User: My target is cytochrome c oxidase assembly factor 6 from Saccharomycetales, and I have an 86-residue minibinder.

Target: MGLFSSEKAEQPDMVKRSSRKVCWEARDKFFACLDKHNIEDAVKNSKEATKNCGAEEKEFEKDCVKSWVEYFKQKRANDIEKERQLKILEERGAIKLDSTTSFK

Starting binder: DEEEDEIKQIILEIIARIMIFLQRILRKIYEIKFIVLKLMEKNPENRDILKKLLRILNKIEKTIDEKYDFLQELANEIGDEDDDDQ

This is the structural model for those sequences.
């Protein structure tokens, strides 16, 4: 188990509320920077994200464990894409297809 | 207990990995739905079949969303956090 030994040494304690709060604040600052630069997918466009928002990205990566950093980036990109798909469905009359396709 | 906290941290990592996997599947579903919508626009003769495919994709998406919400609740229960966040 290399997983257990390496995680314990350097990672924030995500069980603690204060650690998660610091992580979420850093996440929000990084995402605000991405919004300012119109970067929707920080995973696929990681070079552009680092070039324009590298300082915020470093703080985000410091304050959050790697798995949660990856998760938050993917979720943001997917939420933006889901919103785009919803608009396309409305424009194309997808309401006729299925009224139960409403989103959370 | 130090051992219990270590187990909780491992469980949170597992939950995060599952949520990342579900997000990757959702991305593929969105891509396929876009292709189906484009095909419906250009192929009125096959619209009924394409509507059935879209309905299946919507059902799969809904199921993934439900499991995702459940995983979020589990993560909140394990953590020391009262705020509902992500």
């Amino acid at each position: 188990m290399g997983l257990f030994s390496s995680e314990k040494a350097e990672q924030p304690d995500m069980v603690k509320r204060s650690s998660r709060k610091v992580c979420w604040e850093a996440r929000d600052k990084f995402f605000a920077c991405l919004d300012k630069h119109n970067i929707e997918d920080a995973v696929k466009n990681s070079k552009e994200a680092t070039k324009n928002c590298g300082a915020e990205e470093k703080e985000f990566e410091k304050d959050c464990v790697k798995s949660w950093v990856e998760y938050f980036k993917q979720k943001r990109a997917n939420d933006i894409e889901k919103e785009r798909q919803l608009k396309i469905l409305e424009e194309r009359g997808a309401i006729k297809l299925d009224s139960t396709t409403s989103f959370k | 207990d130090e051992e219990e906290d270590e187990i909780k941290q491992i469980i949170l990592e597992i939950i995060a990995r599952i949520m990342i996997f579900l997000q990757r599947i959702l991305r593929k579903i969105y891509e396929i739905k876009f292709i189906v919508l484009k095909l419906m626009e250009k192929n009125p003769e096959n619209r009924d079949i394409l509507k059935k495919l879209l309905r299946i994709l919507n059902k799969i998406e809904k199921t993934i969303d439900e499991k995702y919400d459940f995983l979020q609740e589990l993560a909140n229960e394990i953590g020391d956090e009262d705020d509902d966040d992500q």

How does it sit?

Reply: Its first helix runs along the target. Binder K8 and L12 touch the target loop at V15, while A16, M19 and I20 cover target W68 and Y71. Binder Q23 hydrogen-bonds to target N78, Y30 lies just beyond, and E41 pairs with target R92. The second helix adds Y68 against target Y71. All structures and binding effects here come from evaluating modelled interfaces, not from measurement.

User: In what direction, if any, would D85→T move binding?

Reply: Neither way; predicted binding stays put. This binder tail residue loses its contact with target W24, which seems to matter little. The parent sequence, meaning the best design so far, is unchanged.

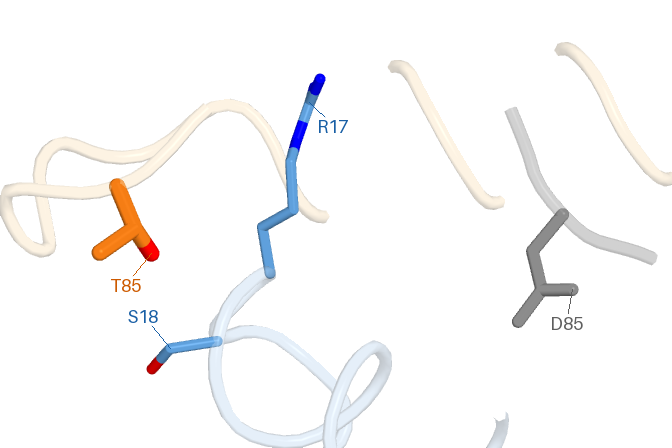
D85→T near target R17 and S18, old binder overlaid on the new pose, with the old side chain gray, the new orange and target residues blue. Here and below, any dashes link polar atoms that lie close in one sampled model; some don't hold up in repeat predictions, and the text doesn't count them.

User: Would Y30→L/E41→D disrupt binding?

Reply: No, it greatly enhances predicted binding. Leucine keeps tyrosine's contacts with target N78, E81, K82 and Q85, and aspartate keeps the salt bridge to target R92. The binder shifts, bringing its L26 against target N78. Shorter side chains may let the helices settle together, though neither substitution can be credited alone. Both enter the parent sequence.

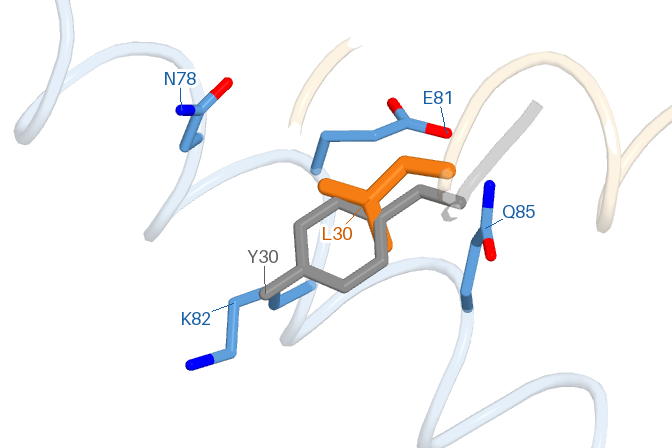
Y30→L beside target N78, E81, K82 and Q85.

User: If we swap in the D5→W/D41→Y variant, does the binder hold on any differently?

Reply: Not really; the prediction is much as before. Tryptophan replaces a like-charge approach to target D13 with a hydrogen bond and packing, while tyrosine touches target R92 without the salt bridge. Gains and losses may cancel, and neither substitution is kept.

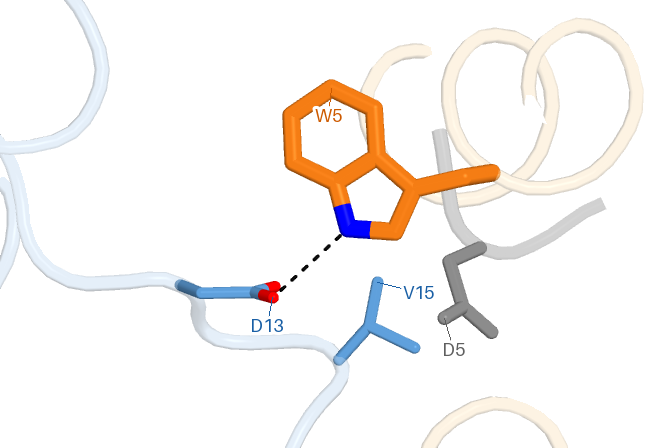
D5→W beside target D13 and V15.

User: Which way, if any, would A16→F/R27→A/L30→V/Y68→W move binding?

Reply: Sharply downward, in the prediction. No reliable pose emerges, so contacts cannot explain the drop. Binder A16 sits against target W68 in the parent sequence, and phenylalanine may not fit there, but any of the four could contribute.

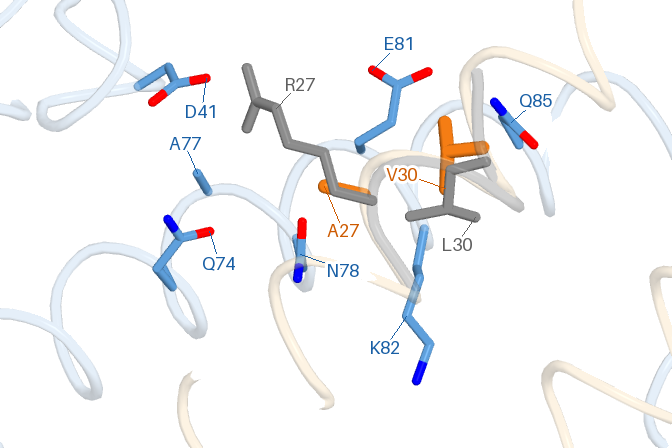
L30→V and R27→A, overlaid on the earlier pose, near target D41, Q74, N78 and Q85.

User: Would Q9→M/A16→G/G79→A disrupt binding?

Reply: No, modelled binding looks undisturbed. Methionine spreads from target V15 onto D13 and M14, glycine largely lets go of target W68, and alanine trades a backbone hydrogen bond to target R20 for packing. The parent sequence stays.

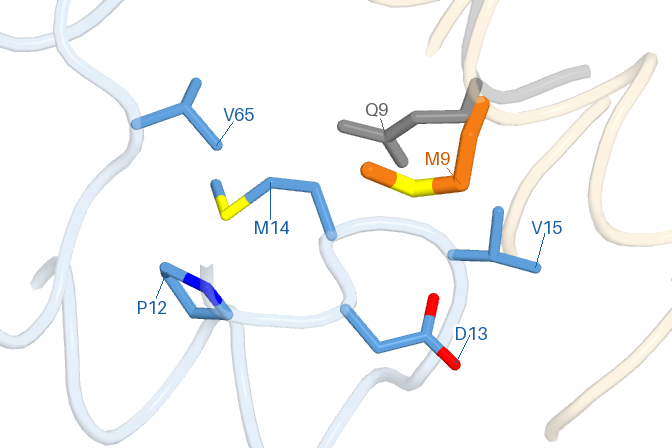
Q9→M beside target D13, M14 and V15.

User: With K8→V/Q9→W/M19→W/D65→Q, does the binder hold on differently?

Reply: Yes, it is predicted to lose much of its hold. Binder V8 and W19 keep their positions' partners, and W9 reaches more of the target loop. However, the salt bridge from binder D65 to target K82 disappears, and binder L12 and A16 come off target V15 and W68. The bulky rings may prop the helix away.

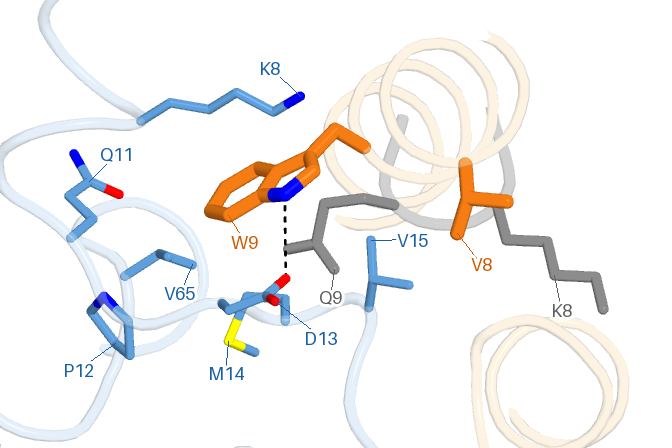
Q9→W and K8→V near target P12, D13, V15 and V65.

User: In what direction would L12→Q/K33→H/F34→Y move binding?

Reply: Downward, by the prediction. Binder H33 gains a hydrogen bond to target Q85 and Y34 meets target I88, but Q12 gives up leucine's packing against target M14 and V15. Making that hydrophobic contact polar plausibly outweighs the gains.

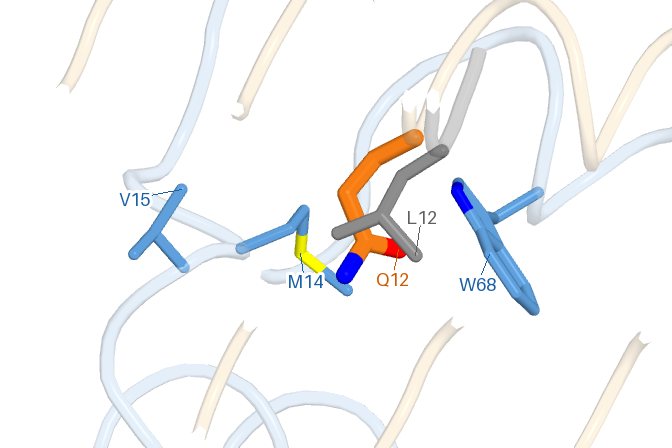
L12→Q near target M14, V15 and W68.

User: Would Q23→K/F34→L/D82→Y disrupt binding?

Reply: Yes, predicted binding is severely disrupted. The binder adopts another pose, with L34 on target E81 and Y82 lacking a stable partner. Lysine loses glutamine's hydrogen bonds to target N78, and a positive charge may be unwelcome near target K75, although that substitution is not isolated.

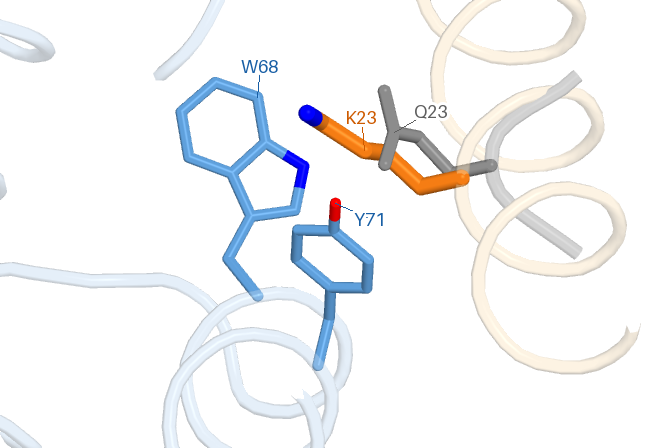
Q23→K near target W68 and Y71, old binder overlaid on the new pose.

User: If we swap in R27→A alone, does the hold change?

Reply: Yes, the binder is expected to hold on better. Arginine pairs with target D41 but also sits near the positive target K44. Alanine only grazes target Q74 and N78, and in the shifted pose binder E31 forms a salt bridge with target K44. Removing bulk and repulsion seems worth the lost pairing. This becomes the parent sequence.

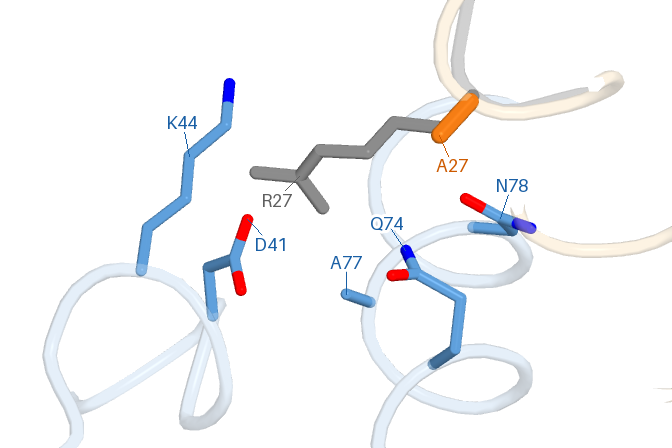
R27→A near target D41, K44, Q74 and N78.

User: Where would K8→A/I10→V/M19→S/G79→Q move binding?

Reply: Far downward in the prediction, with no dependable pose to interpret. In the parent sequence, binder K8 rests on target V15 and M19 on target Y71, while I10 and G79 contribute little contact. Trimming the first two may remove needed packing.

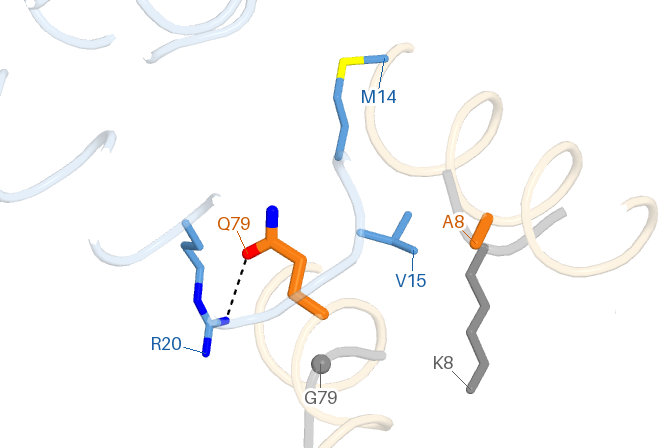
G79→Q and K8→A near target M14, V15 and R20.

User: Would R24→L/F34→L/M40→F/D82→Q disrupt binding?

Reply: No, computed binding is about the same. Binder L24 gains packing on target Q74, L34 loosens from target R84 and I88, F40 brushes target R92, and Q82 leaves target R17. These positions appear tolerant, and nothing is carried forward.

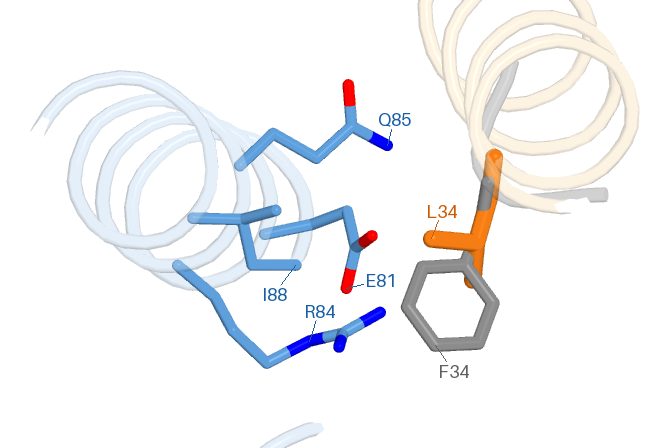
F34→L near target E81, R84, Q85 and I88.

User: Does the A16→G/Y68→M/G79→A variant hold on any differently?

Reply: Yes, its predicted hold is better. Methionine still lies against target Y71, without tyrosine's hydrogen bond, while binder G16 and A79 make only glancing contacts. The benefit may be indirect: binder Q9 gains a hydrogen bond to the target M14 backbone, I20 reaches target Q74, and R24 pairs with target E70. All three substitutions join the parent sequence.

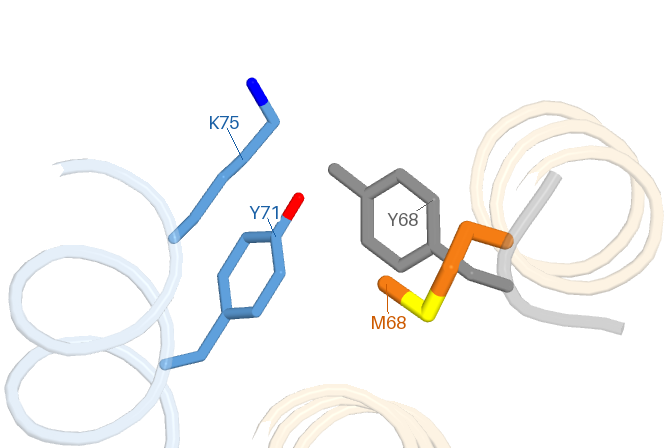
Y68→M beside target Y71 and K75.

User: In what direction would Q9→M alone move binding now?

Reply: Downward, as modelled. Glutamine hydrogen-bonds to the backbone of target P12 and M14, whereas methionine cannot replace those bonds and merely skims target V65. In the earlier, neutral variant containing Q9→M, the glutamine being replaced only packed on target V15, so there was probably less to lose.

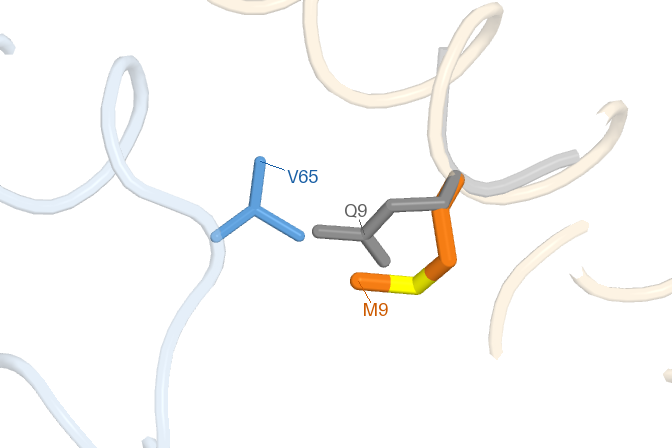
Q9→M near target V65, old binder overlaid on the new pose.

User: Would R17→Q/D41→Q/D65→A disrupt binding?

Reply: Yes, predicted binding weakens. Binder Q17 meets target S67 and Q41 bonds to the target R92 backbone, but the salt bridges to target R92 and K82 both go. The pose also shifts, loosening contacts with target M14. Since the R92 bridge is lost without net harm in the D41→Y variant, the K82 bridge or the shift may matter more.

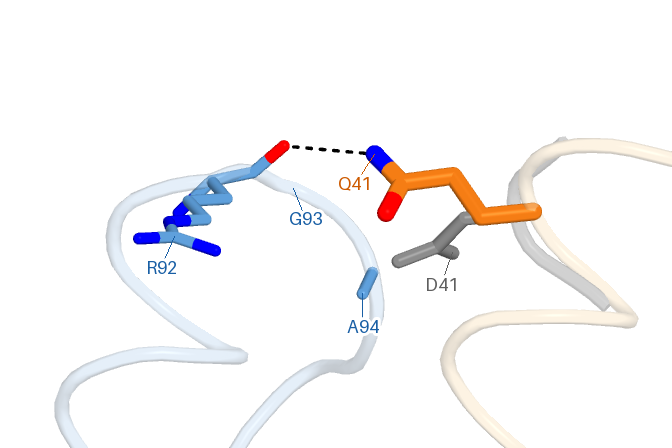
D41→Q near target R92, G93 and A94, old binder overlaid on the new pose.

User: If we swap in E13→V/G16→F/Q23→K/A27→Q, is the hold any different?

Reply: Yes, it is predicted to be far weaker, and no trustworthy pose remains. The substitutions remove the side chains that hydrogen-bond to target S67 and N78 and enlarge two small residues facing the target. Either change could be responsible.

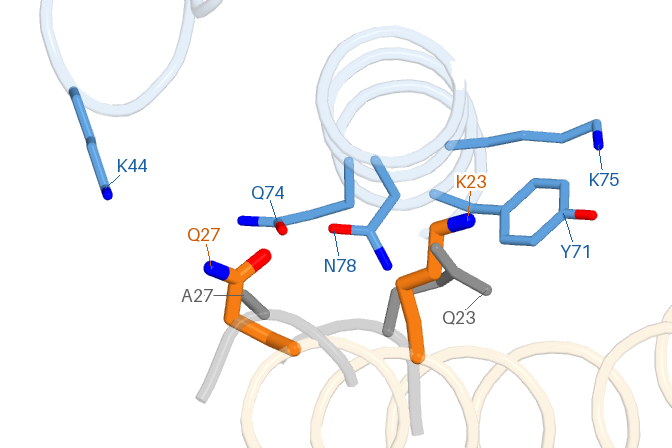
Q23→K and A27→Q near target K44, Y71, K75 and N78.

User: Which way would D5→H/E13→D/M19→L/I20→T move binding?

Reply: Upward, according to the prediction. Binder H5 hydrogen-bonds to target D13, where aspartate offered only a faint touch on target V15. Binder D13 keeps the bond to target S67, and L19 packs against target W68 as well as Y71. Threonine retains much of isoleucine's packing and adds hydrogen bonds to the backbone of target S67 and Y71. All four are kept, with their separate shares unknown.

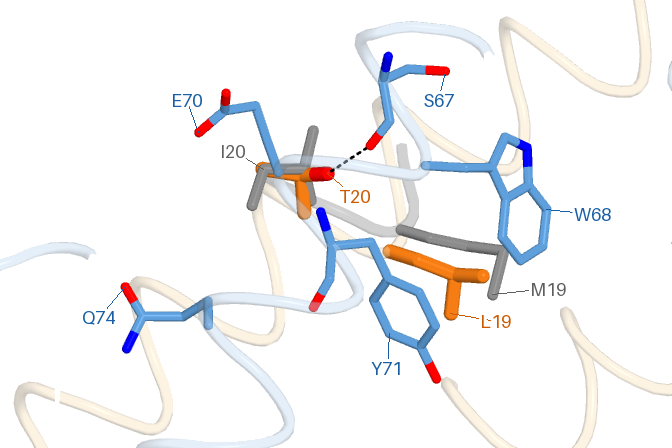
I20→T and M19→L beside target S67, W68, E70 and Y71.

User: Would Q9→N/A27→V/D80→Y/E81→D disrupt binding?

Reply: Yes, modelled binding falls steeply. Binder N9 keeps the bond to target M14 but loses target P12, Y80 abandons aspartate's contacts with target V15 and R20, and D81 has no stable partner. Valine presses on target N78 while binder Q23 loses its hydrogen bonds there, suggesting that the added bulk displaces it.

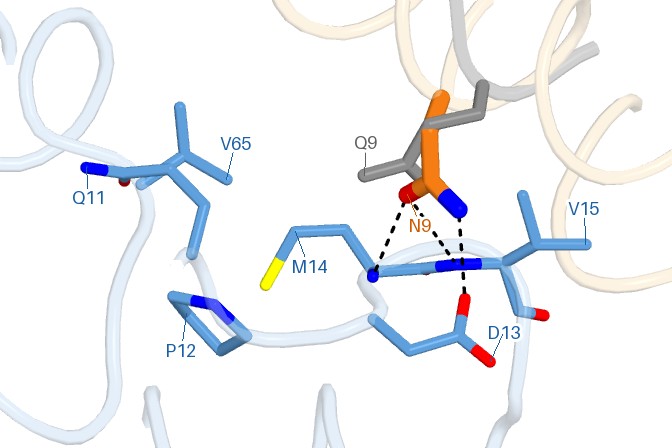
Q9→N near target P12, D13, M14 and V15.

User: Which design is best overall, and what does this target want?

Reply: The best carries D5→H/E13→D/A16→G/M19→L/I20→T/R27→A/Y30→L/E41→D/Y68→M/G79→A. Its interface is confidently modelled, and its predicted binding is far better than at the start.

Final binder: DEEEHEIKQIILDIIGRILTFLQRILAKILEIKFIVLKLMDKNPENRDILKKLLRILNKIEKTIDEKMDFLQELANEIADEDDDDQ

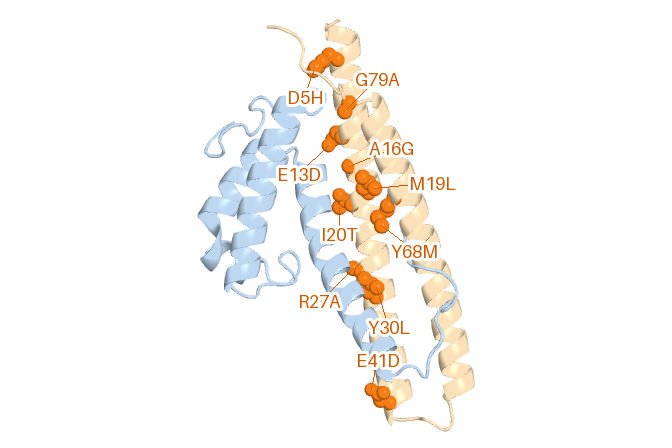
The final complex, target pale blue and binder pale orange, with side chains that differ from the start as orange spheres.

The predictions favor a long helix with compact side chains and well-placed polar groups. Binder Q9 bonds to the target loop's backbone, D13 and T20 to target S67, and Q23 to target N78. Leucines suit binder position 12 against target M14 and V15, position 19 against target W68 and Y71, and position 30 against target N78, E81 and K82. Acidic residues at binder 31, 41 and 65 complement target K44, R92 and K82.

They also favor keeping binder positions 16 and 27 small. Single substitutions argue against arginine at 27, and against methionine at 9 once glutamine's backbone bonds are in place. Phenylalanine at 16, lysine at 23, glutamine at 12, serine or tryptophan at 19, and loss of the acid at 65 also look worth avoiding, though that evidence comes only from combined substitutions.